The surface that this antibody Fv covers on its target, a bacterial carboxymuconolactone decarboxylase-like domain-containing protein, centres on a helix of mixed charged and aliphatic side chains. Beside it lie a loop bearing lysine and methionine and an acidic stretch near the C-terminus. Nothing here is measured: both the structures and the outcomes are computed predictions.

Target sequence: MKQTDEEKLKRSRAFLQKLKEARGGKIMDSHRTMGNDPSLVKMFLEQYVNCNKKDVQIPRKYRELIVMAIGMATGTETTMKVHSRLALENGATLDEIFEVIRIIFFTCGVTKLLPILETLDMFEPIDEN

Starting Fv: VH: QVQLLESGAVLARPGTSVKISCKASGFTYTGIHIHWVKQRPGQGLEWIGGNKPKYGKIMYDPKFQGRVTITADTSTSTVFMELSSLRSEDTAVYYCARALMGELDYWGQGTLVTVSS VL: DIQMTQSPSSLSASVGDRVTITCKASQDIKNDLSWYQQKPEKAPKSLIYYADNLADGVPSRFSGSGSGTDYTLTISSLQPEDFATYYCLQSKGKVYTFGGGTKVEIK

Modelled complex:
């Protein structure tokens, strides 16, 4: 199904262009799908800007660790993978990533811990021998 | 600046072995996960093998198993690939690439290995 | 082992055209798919990781989509510098598998 109201489409295209600009010229197919509802893409654009561009205080490394932790808590594999990669690119260390994993274990339990370790395949196992 | 520097071109005879090096520099996180990729002249990319940390060992494509060995010297940040019992079909460019959770994000310049009789 | 079928093997297109390249996996690879660009006599360059995430420095005319077994690389408006061969790579399995490649020729 696709939006057919031309006035709504005009609004959505304008918001999608602003979102593309705010994201450094990149938008995803999920953002284009939001364009079927101009109110939704407007709210998303406003929240994106408010969260990621306006009055940003937390350095990029820690922002990526926070979003990684949200992915861990929700069990969202893509969020974990993307944001652990971005955290590493922005200077996160093994110890910092495992500190976040310990926080998730304490707050969310072992049922969240084990899938994290299975999903993030950047860690080498320690041989008990 | 992330860089992968491979050793120079090799001319080898059939039945011998070659050992190619890949020196990594310019990144600070641990776990140098270097994978190797073969490309024959005019052909596509073929994955050879690399460390997949989850399995605690180096994984190889079965097509190369028994003839290829990947080793690392962490003190020099260098990964090696040794290919034995060389044949004419081993004439190719061999790339090393850094793997991060399945993406090969940085690539060496390639090492041409020529196997001639 | 997971088989990757990439199509087409080659195509010709004009500057400004929309280009679509597909990869099909023999089983669900859960978005563990990346796309690479290779120009003649150069090393491959990463374009897309986790099916739809644009690598740093890659122009926004490149996009990835798909899920499960079916994945697509799209170039929205082909540029002269996009003349290259494109490969997908699945990284779900113990053994990684490249697609066969798609050579894009610009008229």
């Amino acid at each position: 199904m696709k939006q057919t109201d031309e006035e709504k489409l005009k609004r959505s295209r304008a918001f999608l262009q602003k979102l593309k600009e705010a994201r450094g010229g990149k938008i995803m197919d999920s953002h284009r799908t939001m364009g079927n509802d101009p109110s939704l893409v407007k709210m998303f654009l406003e929240q994106y800007v408010n969260c990621n561009k306006k009055d940003v205080q937390i350095p990029r490394k820690y922002r990526e660790l926070i979003v990684m932790a949200i992915g861990m808590a929700t069990g969202t594999e893509t969020t974990m993978k993307v944001h652990s990669r971005l955290a590493l690119e922005n200077g996160a260390t093994l110890d910092e990533i495992f500190e976040v994993i310990r926080i998730i274990f304490f707050t969310c339990g072992v049922t969240k811990l084990l899938p994290i370790l299975e999903t993030l395949d950047m860690f080498e196992p320690i041989d008990e021998n | 600046q992330v860089q992968l520097l491979e050793s120079g071109a090799v001319l080898a005879r059939p039945g011998t072995s070659v050992k190619i090096s890949c020196k990594a520099s310019g990144f600070t996180y641990t776990g140098i996960h270097i994978h190797w990729v073969k490309q024959r002249p005019g052909q596509g990319l073929e994955w050879i093998g690399g460390n997949k940390p989850k399995y605690g060992k180096i994984m190889y494509d079965p097509k190369f198993q028994g003839r290829v060995t990947i080793t690392a010297d962490t003190s020099t940040s260098t990964v090696f690939m040794e290919l034995s019992s060389l044949r004419s079909e081993d004439t190719a460019v061999y790339y090393c690439a850094r793997a991060l959770m399945g993406e090969l994000d940085y690539w060496g310049q390639g090492t041409l290995v020529t196997v001639s009789s | 082992d997971i088989q990757m079928t990439q199509s087409p093997s080659s195509l010709s297109a004009s500057v400004g055209d929309r280009v679509t390249i597909t990869c099909k996996a023999s089983q669900d690879i859960k978005n563990d798919l990346s796309w690479y660009q290779q120009k003649p006599e150069k090393a491959p360059k990463s374009l897309i990781y986790y099916a739809d995430n644009l690598a740093d420095g890659v122009p926004s005319r490149f996009s990835g989509s798909g899920s499960g077994t079916d994945y697509t690389l799209t170039i929205s408006s082909l540029q002269p510098e996009d003349f290259a061969t494109y490969y997908c790579l699945q990284s779900k399995g113990k053994v990684y598998t490249f697609g066969g490649g798609t050579k894009v020729e610009i008229k």

H: and L: mark the binder's heavy and light chains, each numbered sequentially, and unprefixed residues belong to the target. Each step is compared with the template, the best design so far.

The first step changes H:threonine 30 to proline and L:leucine 54 to tryptophan, and the predicted consequence for complex formation is a large gain. Neither H:Thr30 nor H:Pro30 makes steady contact with the target. In CDR-L2, L:Leu54 rests against Lys26, whereas L:Trp54 also reaches Met28, and L:Val58 gains a backbone hydrogen bond to Lys26. The broad indole probably suits the flexible, largely nonpolar stems of lysine and methionine. Both changes enter the template.

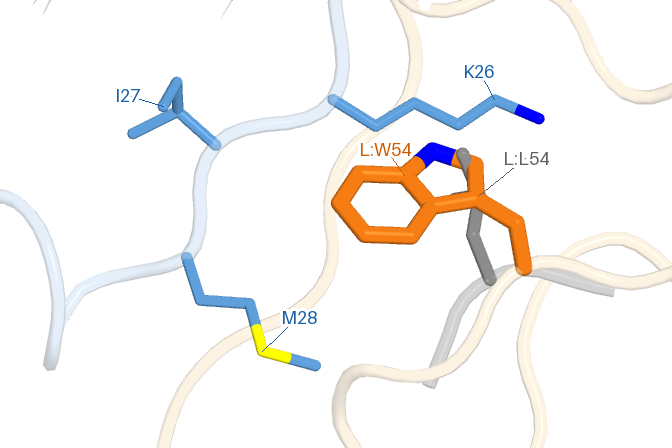
L:leucine 54 to tryptophan, with the old side chain gray, the new one orange, and target residues Lys26, Ile27 and Met28 blue. Each close-up shows one of several predicted models, with close polar atoms joined by dashes; the text counts only contacts that most of the models share.

A binder bearing L:tryptophan 54 to leucine is predicted to hold the target far less well than the template. The ring spanning Lys26 and Met28 is gone, and the binder cannot be placed reliably. Because H:Pro30 remains, this reversal isolates the tryptophan and shows that proline alone does not sustain the gain.

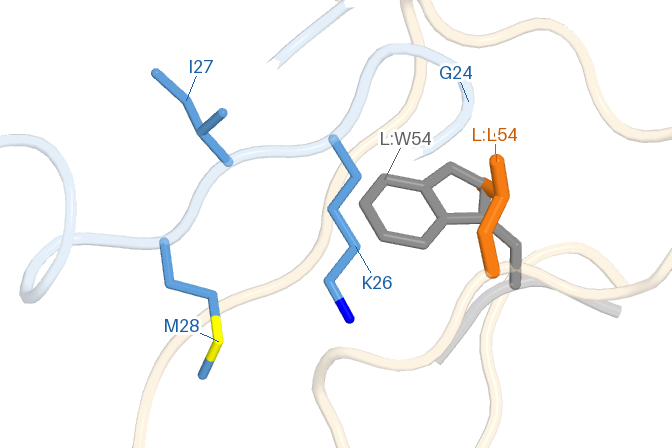
L:tryptophan 54 to leucine, beside Gly24, Lys26, Ile27 and Met28.

Swapped into the template, L:tyrosine 49 to asparagine and L:tyrosine 50 to phenylalanine leave modelled binding about the same. L:Tyr49 lies against Arg85, which the shorter asparagine only grazes. L:Phe50 keeps the tyrosine's contacts with Lys81 and Val82 and adds Arg85, so one change may offset the other. H:Arg98 also comes near the like-charged Arg85. The template keeps both tyrosines.

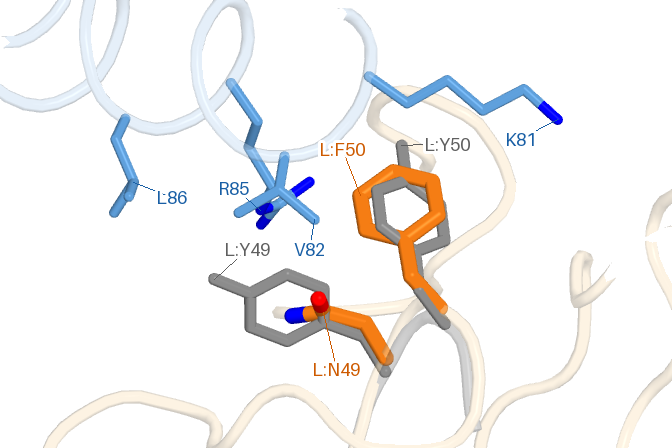
L:tyrosine 49 to asparagine and L:tyrosine 50 to phenylalanine, with Lys81, Val82, Arg85 and Leu86.

For H:leucine 100 to glutamine with L:tryptophan 54 to leucine, computed affinity declines steeply. In the template, H:Leu100 of CDR-H3 leans on Arg85 and makes a backbone hydrogen bond to it. The variant has no dependable pose, but losing the tryptophan could account for that, leaving the glutamine's effect unknown.

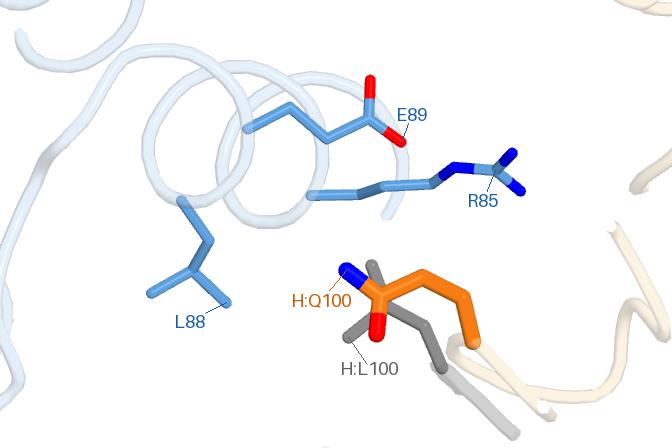
H:leucine 100 to glutamine, near Arg85, Leu88 and Glu89.

Changing L:aspartate 52 to serine and L:tryptophan 54 to leucine brings a large predicted loss in complex formation. Both original side chains touch Met28, and without them no convincing arrangement emerges. The serine cannot be judged apart from the reversal.

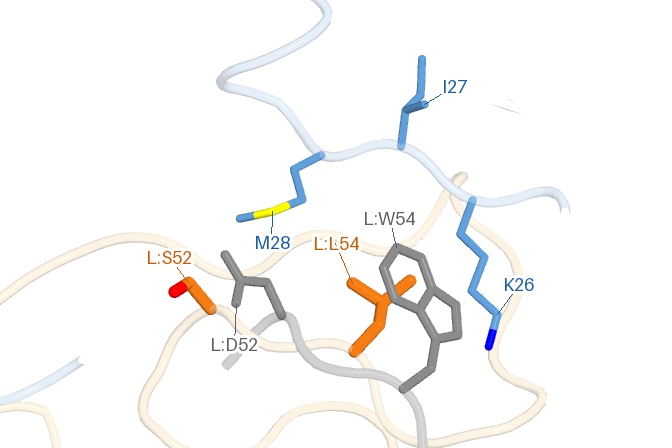
L:aspartate 52 to serine and L:tryptophan 54 to leucine, with Lys26, Ile27 and Met28.

With H:threonine 28 to isoleucine and L:asparagine 53 to phenylalanine, the binder is expected to attach less well than the template. H:Ile28 brushes Leu88 and Glu89, where the threonine has no steady contact. L:Asn53 only skims Val82, while L:Phe53 presses against Met28, Thr78 and Val82. These added contacts do not explain the decline, and neither change is kept.

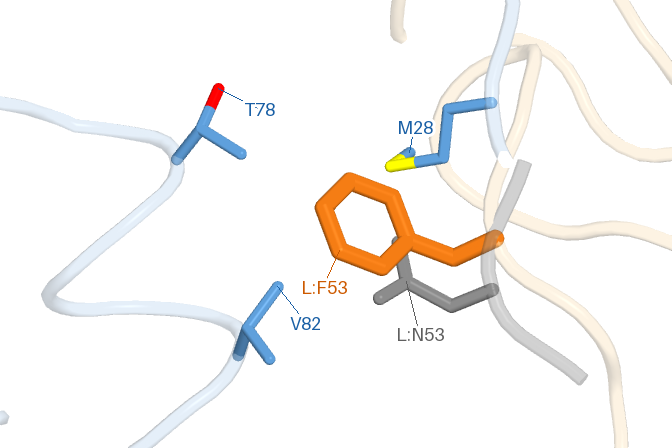
L:asparagine 53 to phenylalanine, among Met28, Thr78 and Val82.

Introduced together, L:tyrosine 49 to aspartate and L:tryptophan 54 to leucine severely impair predicted binding. A carboxylate could in principle pair with Arg85, where the tyrosine rests, but the model finds no trustworthy placement. Whatever the aspartate does, it does not make up for the missing indole.

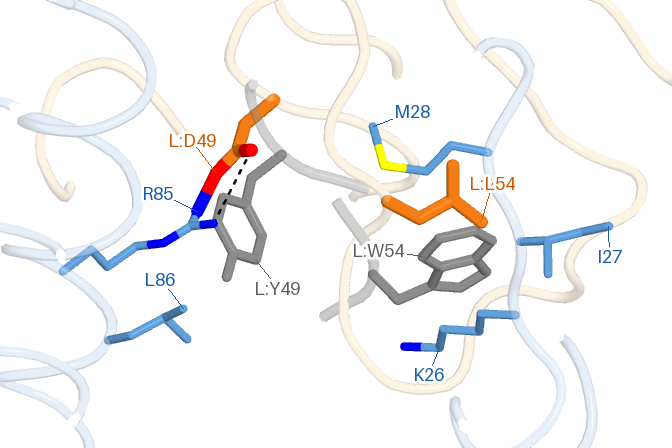
L:tyrosine 49 to aspartate and L:tryptophan 54 to leucine, with Lys26, Met28, Arg85 and Leu86.

For H:lysine 54 to asparagine with L:tryptophan 54 to glutamine, computed affinity falls below the template's. In CDR-H2, H:Asn54 preserves much of the lysine's role, hydrogen bonding to Asp121 and the backbone of Glu118. H:Pro53 gains contact with Asp121, and H:Met101 trades Arg85 for Leu120 and Asp121. L:Gln54 still meets Lys26 but misses Met28, a plausible cause of the decline, although the two changes are not separated.

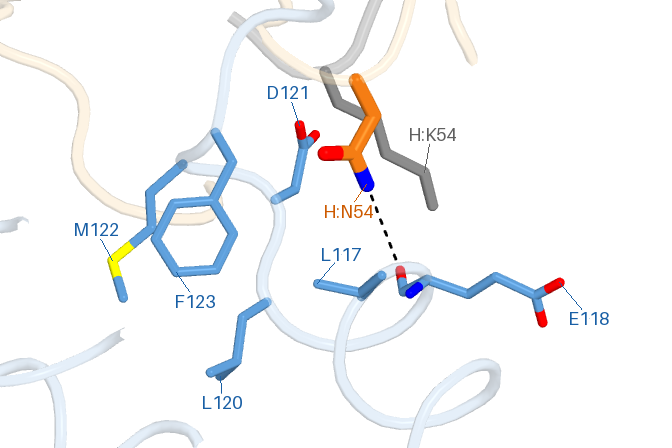
H:lysine 54 to asparagine, beside Glu118, Leu120, Asp121 and Met122.

The next step changes L:tyrosine 49 to glutamate and L:tryptophan 54 to glutamine, at a large predicted cost to complex formation. Flexible polar side chains replace the rings lying on Arg85 and on Lys26 and Met28, and the pose becomes uncertain. Removing aromatic cover from both patches may leave too little to seat the light chain.

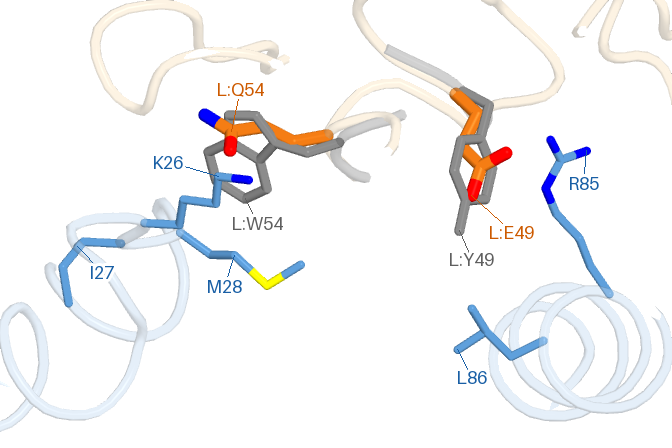
L:tyrosine 49 to glutamate and L:tryptophan 54 to glutamine, laid onto the template's pose near Lys26, Met28 and Arg85.

A binder carrying L:tyrosine 50 to aspartate and L:tryptophan 54 to threonine is predicted to bind far more weakly. It gives up the ring against Lys81 and Val82 along with the indole, and has no reliable pose. Any attraction between the aspartate and Lys81 appears insufficient. The template is still the product of the first step.

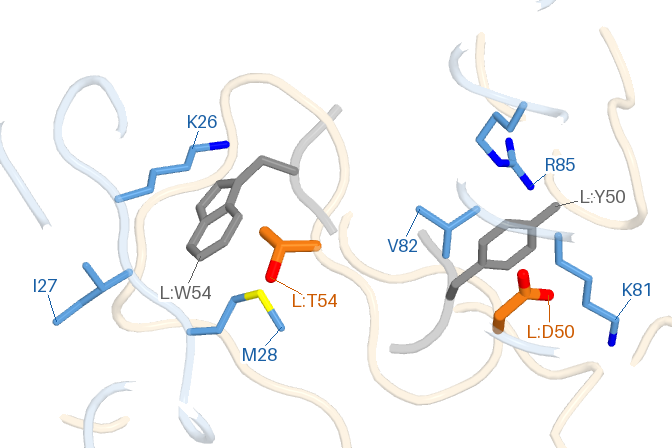
L:tyrosine 50 to aspartate and L:tryptophan 54 to threonine, with Lys26, Met28, Lys81 and Val82.

Placed in the template, L:aspartate 32 to leucine and L:alanine 55 to glutamate strengthen modelled binding. In CDR-L1, L:Asp32 forms a salt bridge with Lys81, which the leucine hardly reaches. L:Ala55 has no steady contact, whereas L:Glu55 pairs with Arg85, though close to the like-charged Glu89. Elsewhere, H:His33 meets Glu124, H:Lys54 gains a backbone hydrogen bond to Asp121, H:Leu100 reaches Leu88, and H:Met101 leaves Arg85. The benefit may come from the exchanged salt bridge or from this wider settling, and neither change can be credited alone. Both are carried forward.

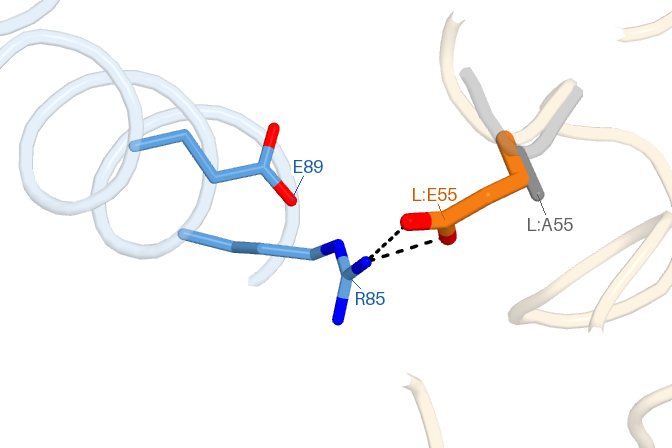
L:alanine 55 to glutamate, near Arg85 and Glu89.

With H:tyrosine 29 to asparagine, computed affinity improves over the template. In CDR-H1, the tyrosine rests on Leu88, while the asparagine hydrogen bonds to the backbone of Ala92 and Leu94. A small amide probably suits the main chain exposed just beyond the helix. L:Asp52 also picks up contact with Met28, and L:Trp54 loses contact with Ile27. H:Asn29 joins the template.

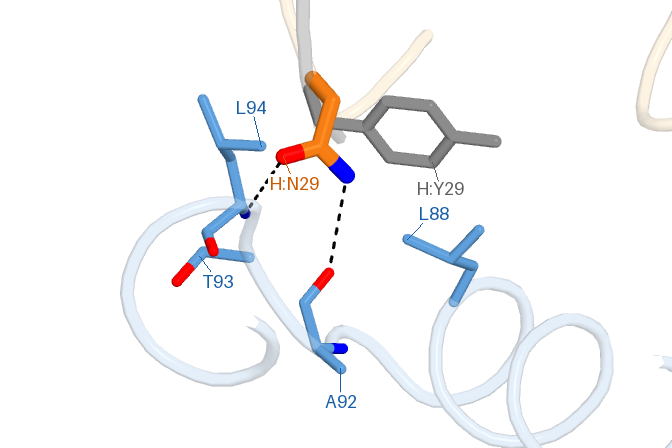
H:tyrosine 29 to asparagine, beside Leu88, Ala92, Thr93 and Leu94.

Changing H:glycine 102 to leucine gives a predicted loss in complex formation. The CDR-H3 glycine has no steady contact, while the leucine touches Asp121. H:Met101 gains Arg85 and L:Asn53 gains Val82, but H:Asn29 loses its hydrogen bonds and H:Pro53 leaves Asp121. The added bulk may shift the heavy chain away from more useful contacts, and the glycine stays.

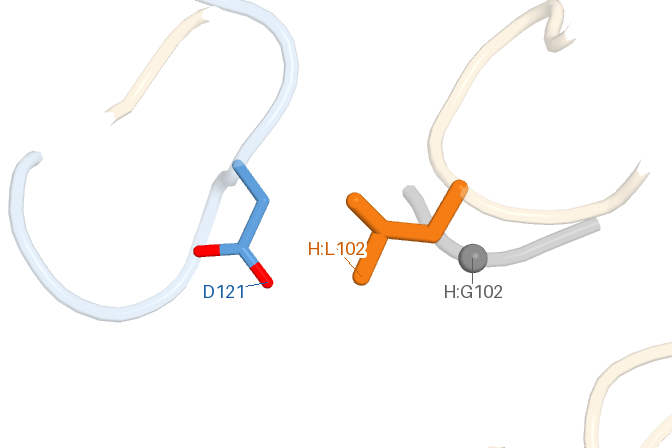
H:glycine 102 to leucine, next to Asp121.

The binder bearing L:aspartate 52 to tyrosine is expected to grip the target less well than the template. Both side chains lie against Met28, so the contacts offer no explanation. The aspartate is retained.

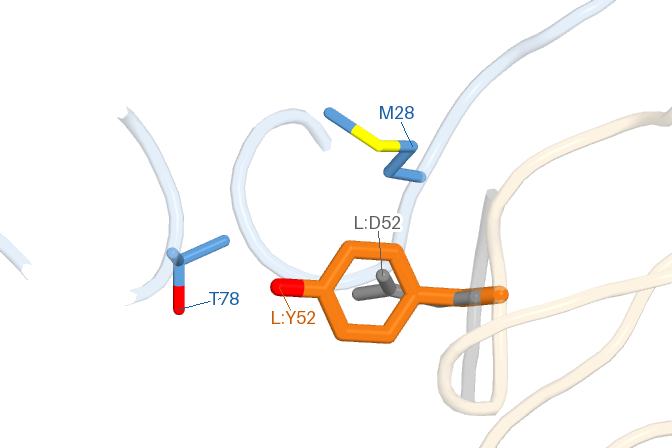
L:aspartate 52 to tyrosine, with Met28 and Thr78.

Swapped in together, H:histidine 33 to asparagine and L:tryptophan 54 to leucine sharply impair predicted binding. H:His33 touches and hydrogen bonds to Glu124, whereas the asparagine finds no steady partner. L:Leu54 keeps Lys26 but not Met28. L:Asp52 also leaves Met28, L:Val58 loses its backbone hydrogen bond to Lys26, and H:Pro53 leaves Asp121. Both flanks of the interface appear to loosen, and neither change is adopted.

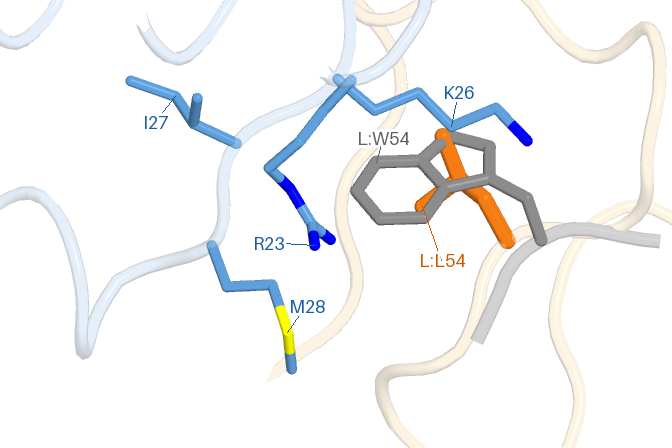
L:tryptophan 54 to leucine, beside Arg23, Lys26, Ile27 and Met28.

The best design overall carries H:Asn29, H:Pro30, L:Leu32, L:Trp54 and L:Glu55. It is predicted to bind far better than the starting Fv, with moderate confidence in the modelled interface.

Final Fv: VH: QVQLLESGAVLARPGTSVKISCKASGFTNPGIHIHWVKQRPGQGLEWIGGNKPKYGKIMYDPKFQGRVTITADTSTSTVFMELSSLRSEDTAVYYCARALMGELDYWGQGTLVTVSS VL: DIQMTQSPSSLSASVGDRVTITCKASQDIKNLLSWYQQKPEKAPKSLIYYADNWEDGVPSRFSGSGSGTDYTLTISSLQPEDFATYYCLQSKGKVYTFGGGTKVEIK

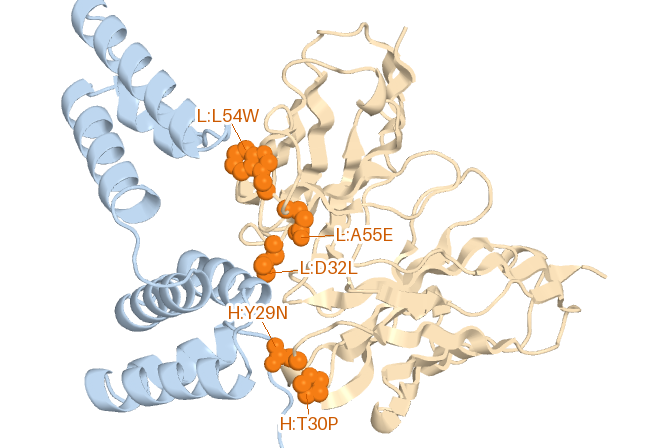
The whole final complex, with the target pale blue, the binder pale orange, and side chains that differ from the start as orange spheres.

The predictions favor, above all, tryptophan at L:54, spanning Lys26 and Met28. They also favor a small amide at H:29 for the backbone of Ala92 and Leu94, and glycine over leucine at H:102. Single changes support each of these preferences.

The remaining guidance rests on modelled contacts and paired changes. On the helix, Arg85 takes carboxylates from H:Glu103 and H:Asp105, while L:Tyr49, L:Tyr50, H:Leu100 and H:Met101 supply aromatic and aliphatic cover. On the acidic stretch, H:His33 hydrogen bonds to Glu124, H:Lys54 pairs with Glu118, and H:Pro53 lies along the loop. L:Leu32 and L:Glu55 are favored as a pair, although the glutamate's salt bridge is absent from the final model.

The predictions argue against smaller side chains at L:54, since every variant that gives up the tryptophan fares worse. They also discourage adding bulk merely to enlarge contact: tyrosine at L:52, leucine at H:102, and phenylalanine at L:53 combined with isoleucine at H:28 all lower predicted binding.